Ranking nanobody variants against a CdiI immunity protein

The target is a CdiI immunity protein domain-containing protein, or one domain of it: MIKLMPDYQCFPLWEYDEFGLVANLNPEDLPISKVLIDKLILWSDMYDETLCLDDPINSAFKSIQDERKFKLLGSELFDLLREELTGQYDVIYQS

The starting binder is a 120-residue nanobody: EVQLVESGGGVVQPGGSLRLSCAASGFTLLFYAIYWYRQAAGIERELIASIISRRNINYVDSVKGRFTISRDNSENTMYLQMNSLRAEDTGLYYCAAADPTRRDPEPEYWGQGTLVTVSS

Modelled complex:
Amino acid sequence: MIKLMPDYQCFPLWEYDEFGLVANLNPEDLPISKVLIDKLILWSDMYDETLCLDDPINSAFKSIQDERKFKLLGSELFDLLREELTGQYDVIYQS
Amino acid sequence: EVQLVESGGGVVQPGGSLRLSCAASGFTLLFYAIYWYRQAAGIERELIASIISRRNINYVDSVKGRFTISRDNSENTMYLQMNSLRAEDTGLYYCAAADPTRRDPEPEYWGQGTLVTVSS
């Protein structure tokens, strides 16, 4: 099972089995298109830009419009991952 | 209003350096693939450098090792650092941005261009 979930300074893909978290997955290691790999990496970069290192609890997007675009892209990535990984992995999304 | 505005062009001697800037307004540059193009007289505009993602940065062979594309998201600005300039680098330089979520992303936004002249 793969979870799509943004987190700071890592890939937004997490592998789970029946015992829990297995790995933080590099998109380049999955059997997915180059276009999808680039979108996942860009999405991770968008999330990393919200990190306030001095005050991490107050990390946020600069605007509601940026947050909406981030969530919209996350939704699209979830659909693309499910489609391209059909029959190989179950995919869940947590934003 | 949505704009890309280039600056930093000028006249420079061979072997010299210039840094081009391209400030974005009306949209958040982080969310876009970014590009620099150039156009010499009588030639079609050519892509010379791009950042699609932090793991997908590309240059044409003629500028590799001499030019560096970069982005400062806090300033909403992209840059092209041009070192070891040659006469053949003379031309009009354009910045561009494309929404990477589109199936066939073509640049959506373009600057008006800044002129770089390399001559002795």

The site is mostly helical, mixing the target's hydrophobic Ile41, Leu42, Met46 and Leu73 with its charged Asp38, Lys39, Asp45, Asp66 and Lys69. Numbering is sequential along each chain, without an antibody scheme, and every swap is in the binder. All structures and binding outcomes here are computed rather than measured.

Problem: The binder's Leu30 in CDR1 rests against target Met46 and Glu49, while its Asn58 in CDR2 makes no lasting contact. Do L30M and N58D improve complementarity?

Solution: No, predicted binding worsens, and the design cannot be placed reliably on the target. A more flexible side chain or an added negative charge could be responsible.

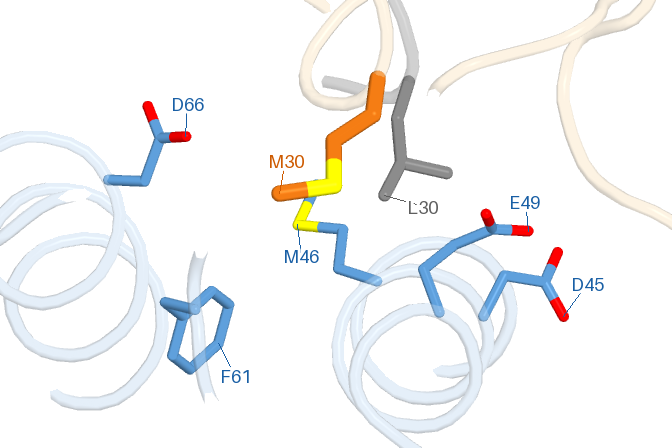
L30M near target Met46 and Glu49, with the old side chain gray, the new one orange and target residues blue. Dashes in these pictures mark polar contacts in a single prediction; a bond that most other predictions lack is treated as absent in the text.

Problem: The binder's Phe31 in CDR1 lies against target Met46, Asp66 and Lys69. Is F31W deleterious to binding?

Solution: Yes, it is predicted to be deleterious. No dependable pose emerges, perhaps because the larger indole ring fits poorly between these helical residues.

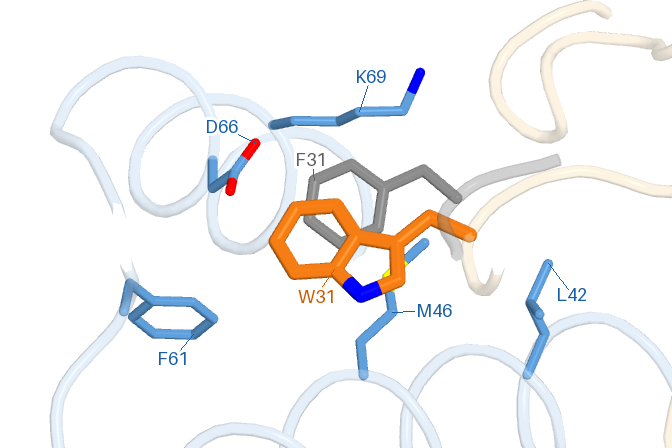
F31W beside target Met46, Asp66 and Lys69.

Problem: The binder's Asn56 in CDR2 touches and hydrogen-bonds to target Asp38. True or false: N56Q makes a weaker binder.

Solution: True, modelled binding weakens, and the placement becomes uncertain. Glutamine keeps the amide, but its extra carbon may carry that group past its partner.

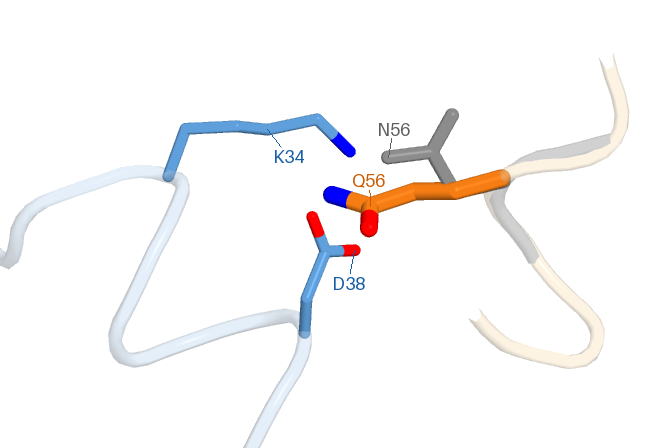
N56Q overlaid on the earlier pose, with target Lys34 and Asp38.

Problem: In CDR2, binder Ile52 touches target Asp38, and binder Arg55 lies along target Phe11 and Ile41 while salt-bridging Glu28. Do I52L and R55G improve the fit?

Solution: No, computed binding worsens, with no trustworthy pose. Losing arginine's reach and charge is a plausible cause, though the leucine may contribute.

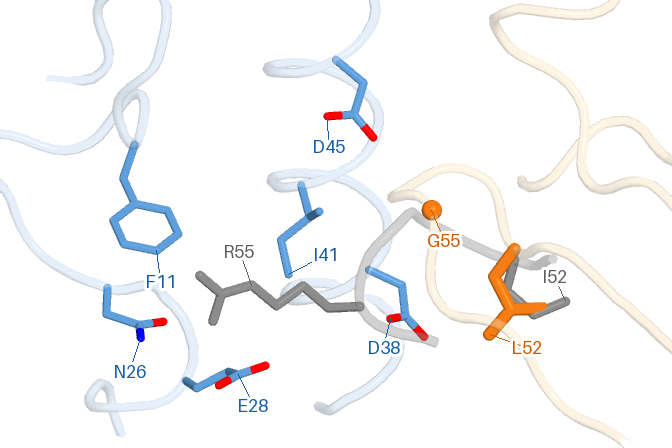
I52L and R55G overlaid on the earlier pose, with target Phe11, Glu28, Asp38 and Ile41.

Problem: Binder Phe31 leans on target Met46, and binder Arg54 in CDR2 touches target Ile41 and salt-bridges Asp45. Are F31V and R54K together deleterious?

Solution: Yes, the prediction is unfavorable and the pose unresolved. Valine may leave a gap, or lysine may poorly replace arginine's broad charged tip.

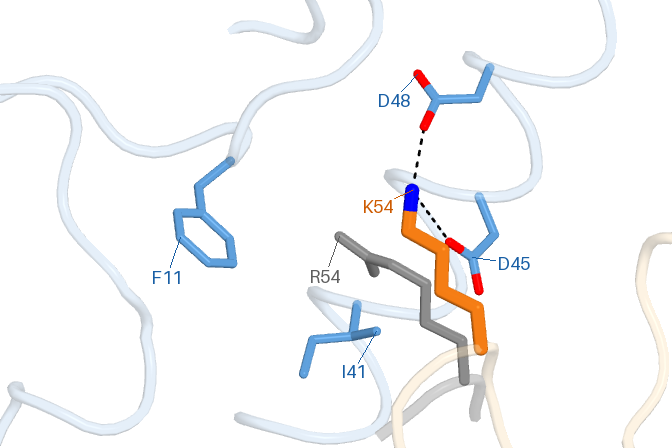
R54K near target Ile41, Asp45 and Asp48.

Problem: The binder's Ser53 in CDR2 hydrogen-bonds to target Asp38 and touches Ile41. True or false: S53N weakens binding.

Solution: False, predicted binding strengthens, and this design replaces the start as the current lead. Asn53 keeps those contacts and also reaches the backbone of target Asp38 and packs against Leu42, suggesting that the longer amide fills the space better. Binder Phe31 gains target Phe70 and Leu73, and binder Arg54 bonds to target Ser44, although binder Asn56 loses its packing.

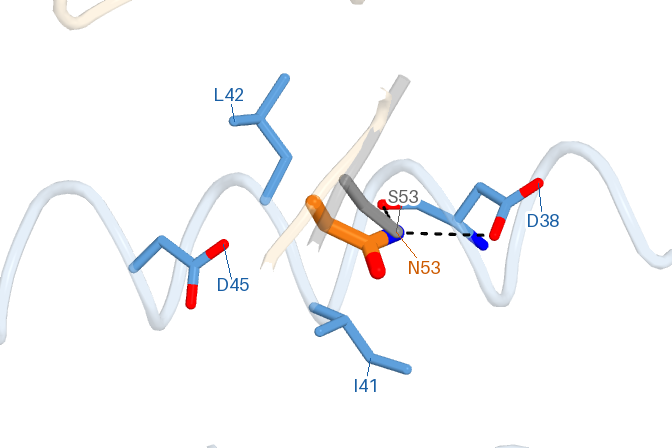
S53N with target Asp38, Ile41 and Leu42.

Problem: Binder Phe31 now spans target Met46, Asp66, Lys69, Phe70 and Leu73, while binder Pro100 in CDR3 meets target Leu42. Do F31I and P100S improve complementarity?

Solution: No, predicted binding worsens greatly, and no reliable complex emerges. Both swaps reduce nonpolar surface, and serine may also loosen the loop, but their effects cannot be separated.

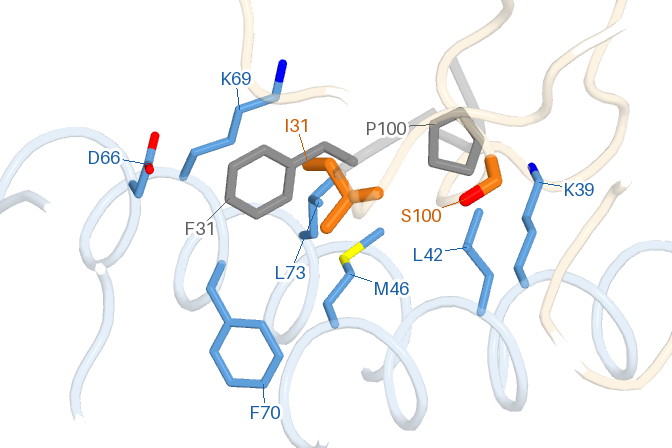
F31I and P100S overlaid on the earlier pose, with target Leu42, Met46, Phe70 and Leu73.

Problem: The binder's Arg54 and Arg55 form salt bridges with target Asp45 and Glu28, respectively. Is combining R54T and R55N deleterious?

Solution: Yes, modelled binding suffers. Thr54 still hydrogen-bonds to target Asp45 and Asn55 still touches target Ile41, but the salt bridges vanish, as do contacts with target Phe11 and Ser44. Short neutral side chains seem less suited to this acidic patch.

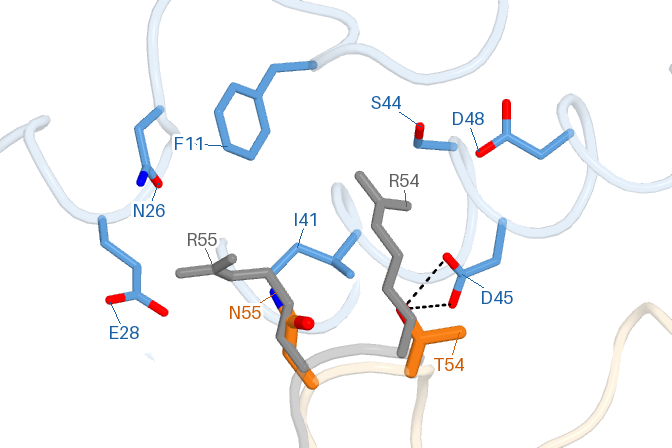
R54T and R55N with target Phe11, Glu28, Ile41 and Asp45.

Problem: Binder Phe31 reaches target Phe70 and Leu73 as well as Met46, Asp66 and Lys69. True or false: F31Y makes a weaker binder.

Solution: True, it is predicted to be weaker. Tyr31 loses target Phe70 and Leu73, possibly because its hydroxyl shifts the ring away from these nonpolar residues. Binder Asp99 gains a salt bridge with target Lys69, apparently without compensating.

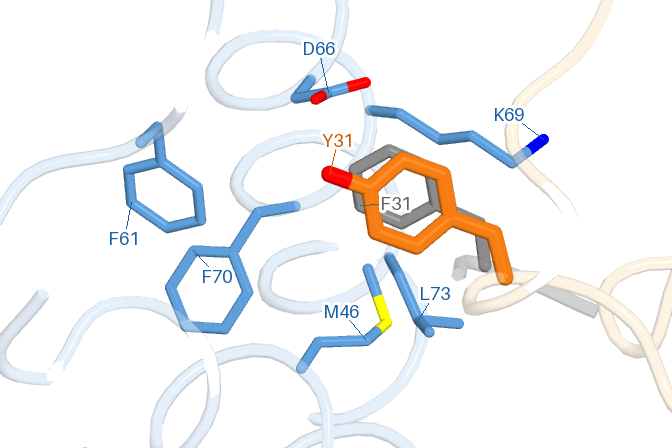
F31Y among target Met46, Lys69, Phe70 and Leu73.

Problem: Binder Phe31 occupies the patch around target Met46, and binder Asn56 hydrogen-bonds to target Asp38. Do F31W and N56L improve the fit?

Solution: No, computed binding falls sharply, leaving no credible pose. Tryptophan already fared poorly in the starting design, and leucine cannot supply the side-chain hydrogen bond, so both may contribute.

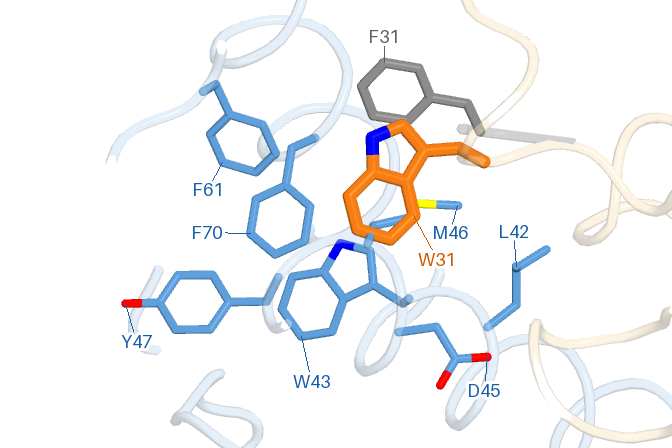
F31W overlaid on the earlier pose, with target Leu42, Met46 and Phe70.

Problem: Binder Phe31 contacts target Met46, Asp66, Lys69, Phe70 and Leu73, while binder Pro100 touches only target Leu42. Are F31Y and P100M together deleterious?

Solution: No, they are predicted to be highly advantageous, and both join S53N in the current lead. Met100 stretches across target Asp38, Lys39 and Leu42, while Tyr31 keeps target Met46 and Lys69. Binder Arg103 and Pro105 also engage target Lys39, and binder Leu30 reaches target Asp66. Since F31Y alone ranks worse, the gain points to methionine, whose flexible chain probably covers the helix better.

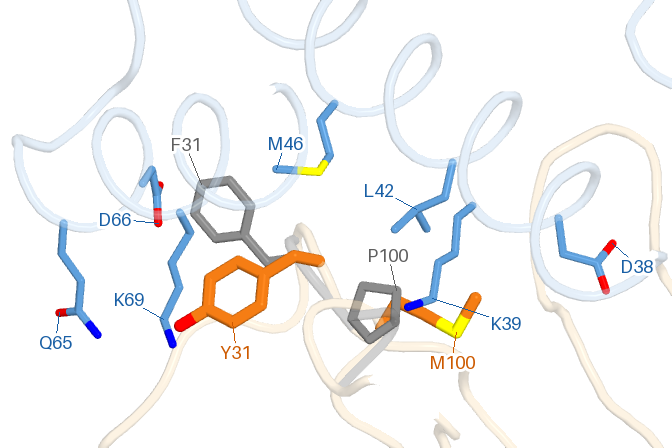
F31Y and P100M with target Asp38, Lys39, Leu42, Met46 and Lys69.

Problem: Binder Arg55 engages target Phe11, Glu28 and Ile41, and binder Arg103 in CDR3 makes a backbone hydrogen bond to target Lys39. True or false: R55G with R103S weakens binding.

Solution: True, predicted binding is far weaker. Gly55 holds no lasting contact, Ser103 only grazes the target, and binder Met100 and Pro105 let go of target Lys39. Despite some gains elsewhere, losing Arg55 is probably costly, though neither swap is isolated.

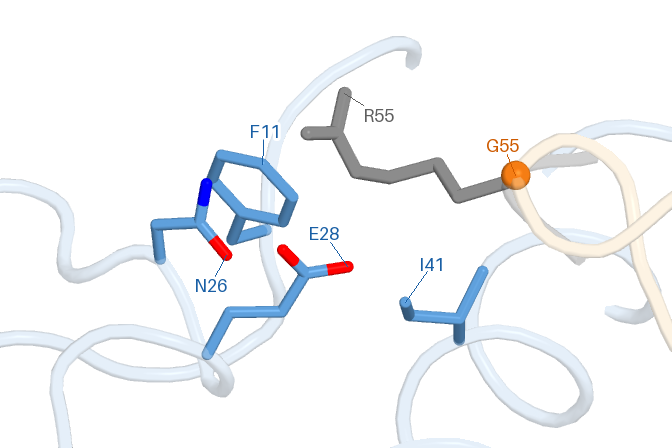
R55G near target Phe11, Glu28 and Ile41.

Problem: Binder Asn53 bonds to target Asp38 beside Ile41 and Leu42, and binder Arg55 pairs with target Glu28. Do N53Y and R55I improve complementarity?

Solution: No, modelled binding is much worse, and the design finds no convincing placement. Tyrosine may crowd the helix, while isoleucine cannot form a salt bridge.

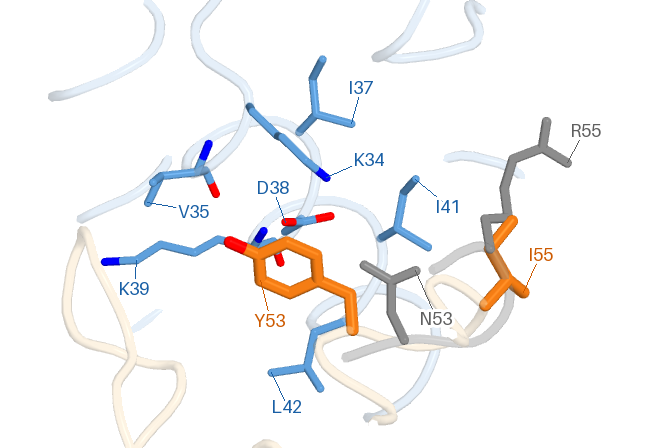
N53Y and R55I overlaid on the earlier pose, with target Asp38, Ile41 and Leu42.

Problem: Binder Thr28 in CDR1 hydrogen-bonds to target Asp66, and binder Arg102 in CDR3 bonds through its backbone to target Lys39. Are T28S and R102K deleterious?

Solution: No, the pair is predicted to be advantageous, and both enter the current lead. Ser28 and Lys102 keep the same bonds, while binder Arg54 gains one to the backbone of target Cys10. The unchanged local contacts do not explain the improvement.

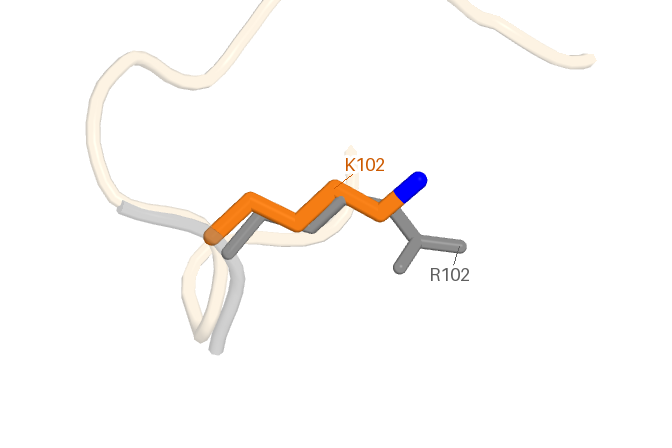
R102K, with no target residue close enough to be drawn.

Problem: Binder Arg103 now only brushes target Val35 and Lys39. True or false: R103Y makes a weaker binder.

Solution: False, predicted binding barely shifts, and the current lead stays. Tyr103 bonds to target Lys39 through its backbone, which probably needs no particular side chain.

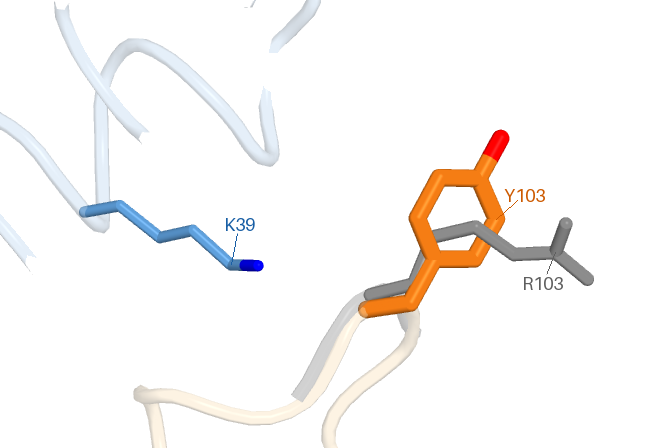
R103Y beside target Lys39.

Problem: Binder Arg103 remains at the fringe of target Val35 and Lys39. Does R103Q improve the fit?

Solution: No, computed binding is essentially unchanged, so arginine is retained. Gln103 skims the same residues, again suggesting that this side chain contributes little.

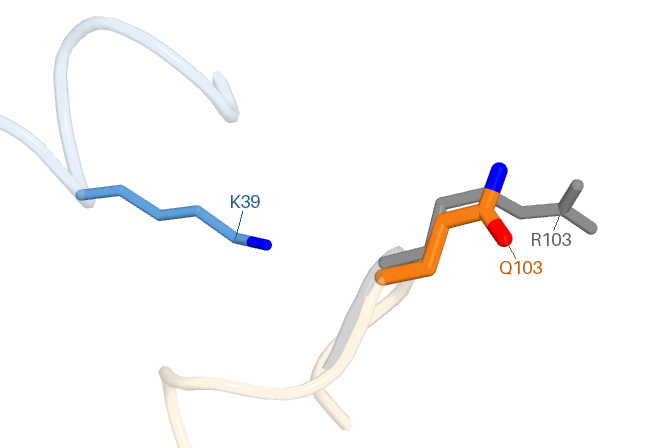
R103Q beside target Lys39.

The best design overall carries T28S, F31Y, S53N, P100M and R102K. It is predicted to bind far better than the start, with a confidently modelled interface: EVQLVESGGGVVQPGGSLRLSCAASGFSLLYYAIYWYRQAAGIERELIASIINRRNINYVDSVKGRFTISRDNSENTMYLQMNSLRAEDTGLYYCAAADMTKRDPEPEYWGQGTLVTVSS

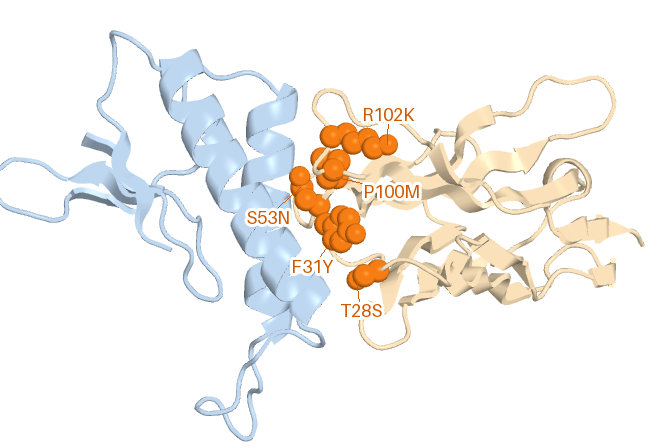
The final complex, with the target pale blue, the binder pale orange and side chains that differ from the start as orange spheres.

The predictions favor a binder anchored by a polar, positively charged CDR2. Its Asn53 and Asn56 offer compact amides to target Asp38, while its Arg54 and Arg55 pair with target Asp45 and Glu28 and cover Ile41. In CDR3, they favor a long hydrophobic methionine at position 100, lying over target Lys39 and Leu42, whereas binder position 103 accepts arginine, tyrosine or glutamine.

In CDR1, the favored arrangement is a small hydroxyl at position 28 for target Asp66, with Leu30 and a single aromatic ring at position 31 against target Met46. The best design has Tyr31, but phenylalanine ranks higher in the direct comparison.

The predictions argue against tryptophan at binder position 31 and glutamine at 56. On the less certain evidence of paired swaps, they also discourage valine or isoleucine at 31, a bulky ring at 53, leucine at 56 and replacing either Arg54 or Arg55.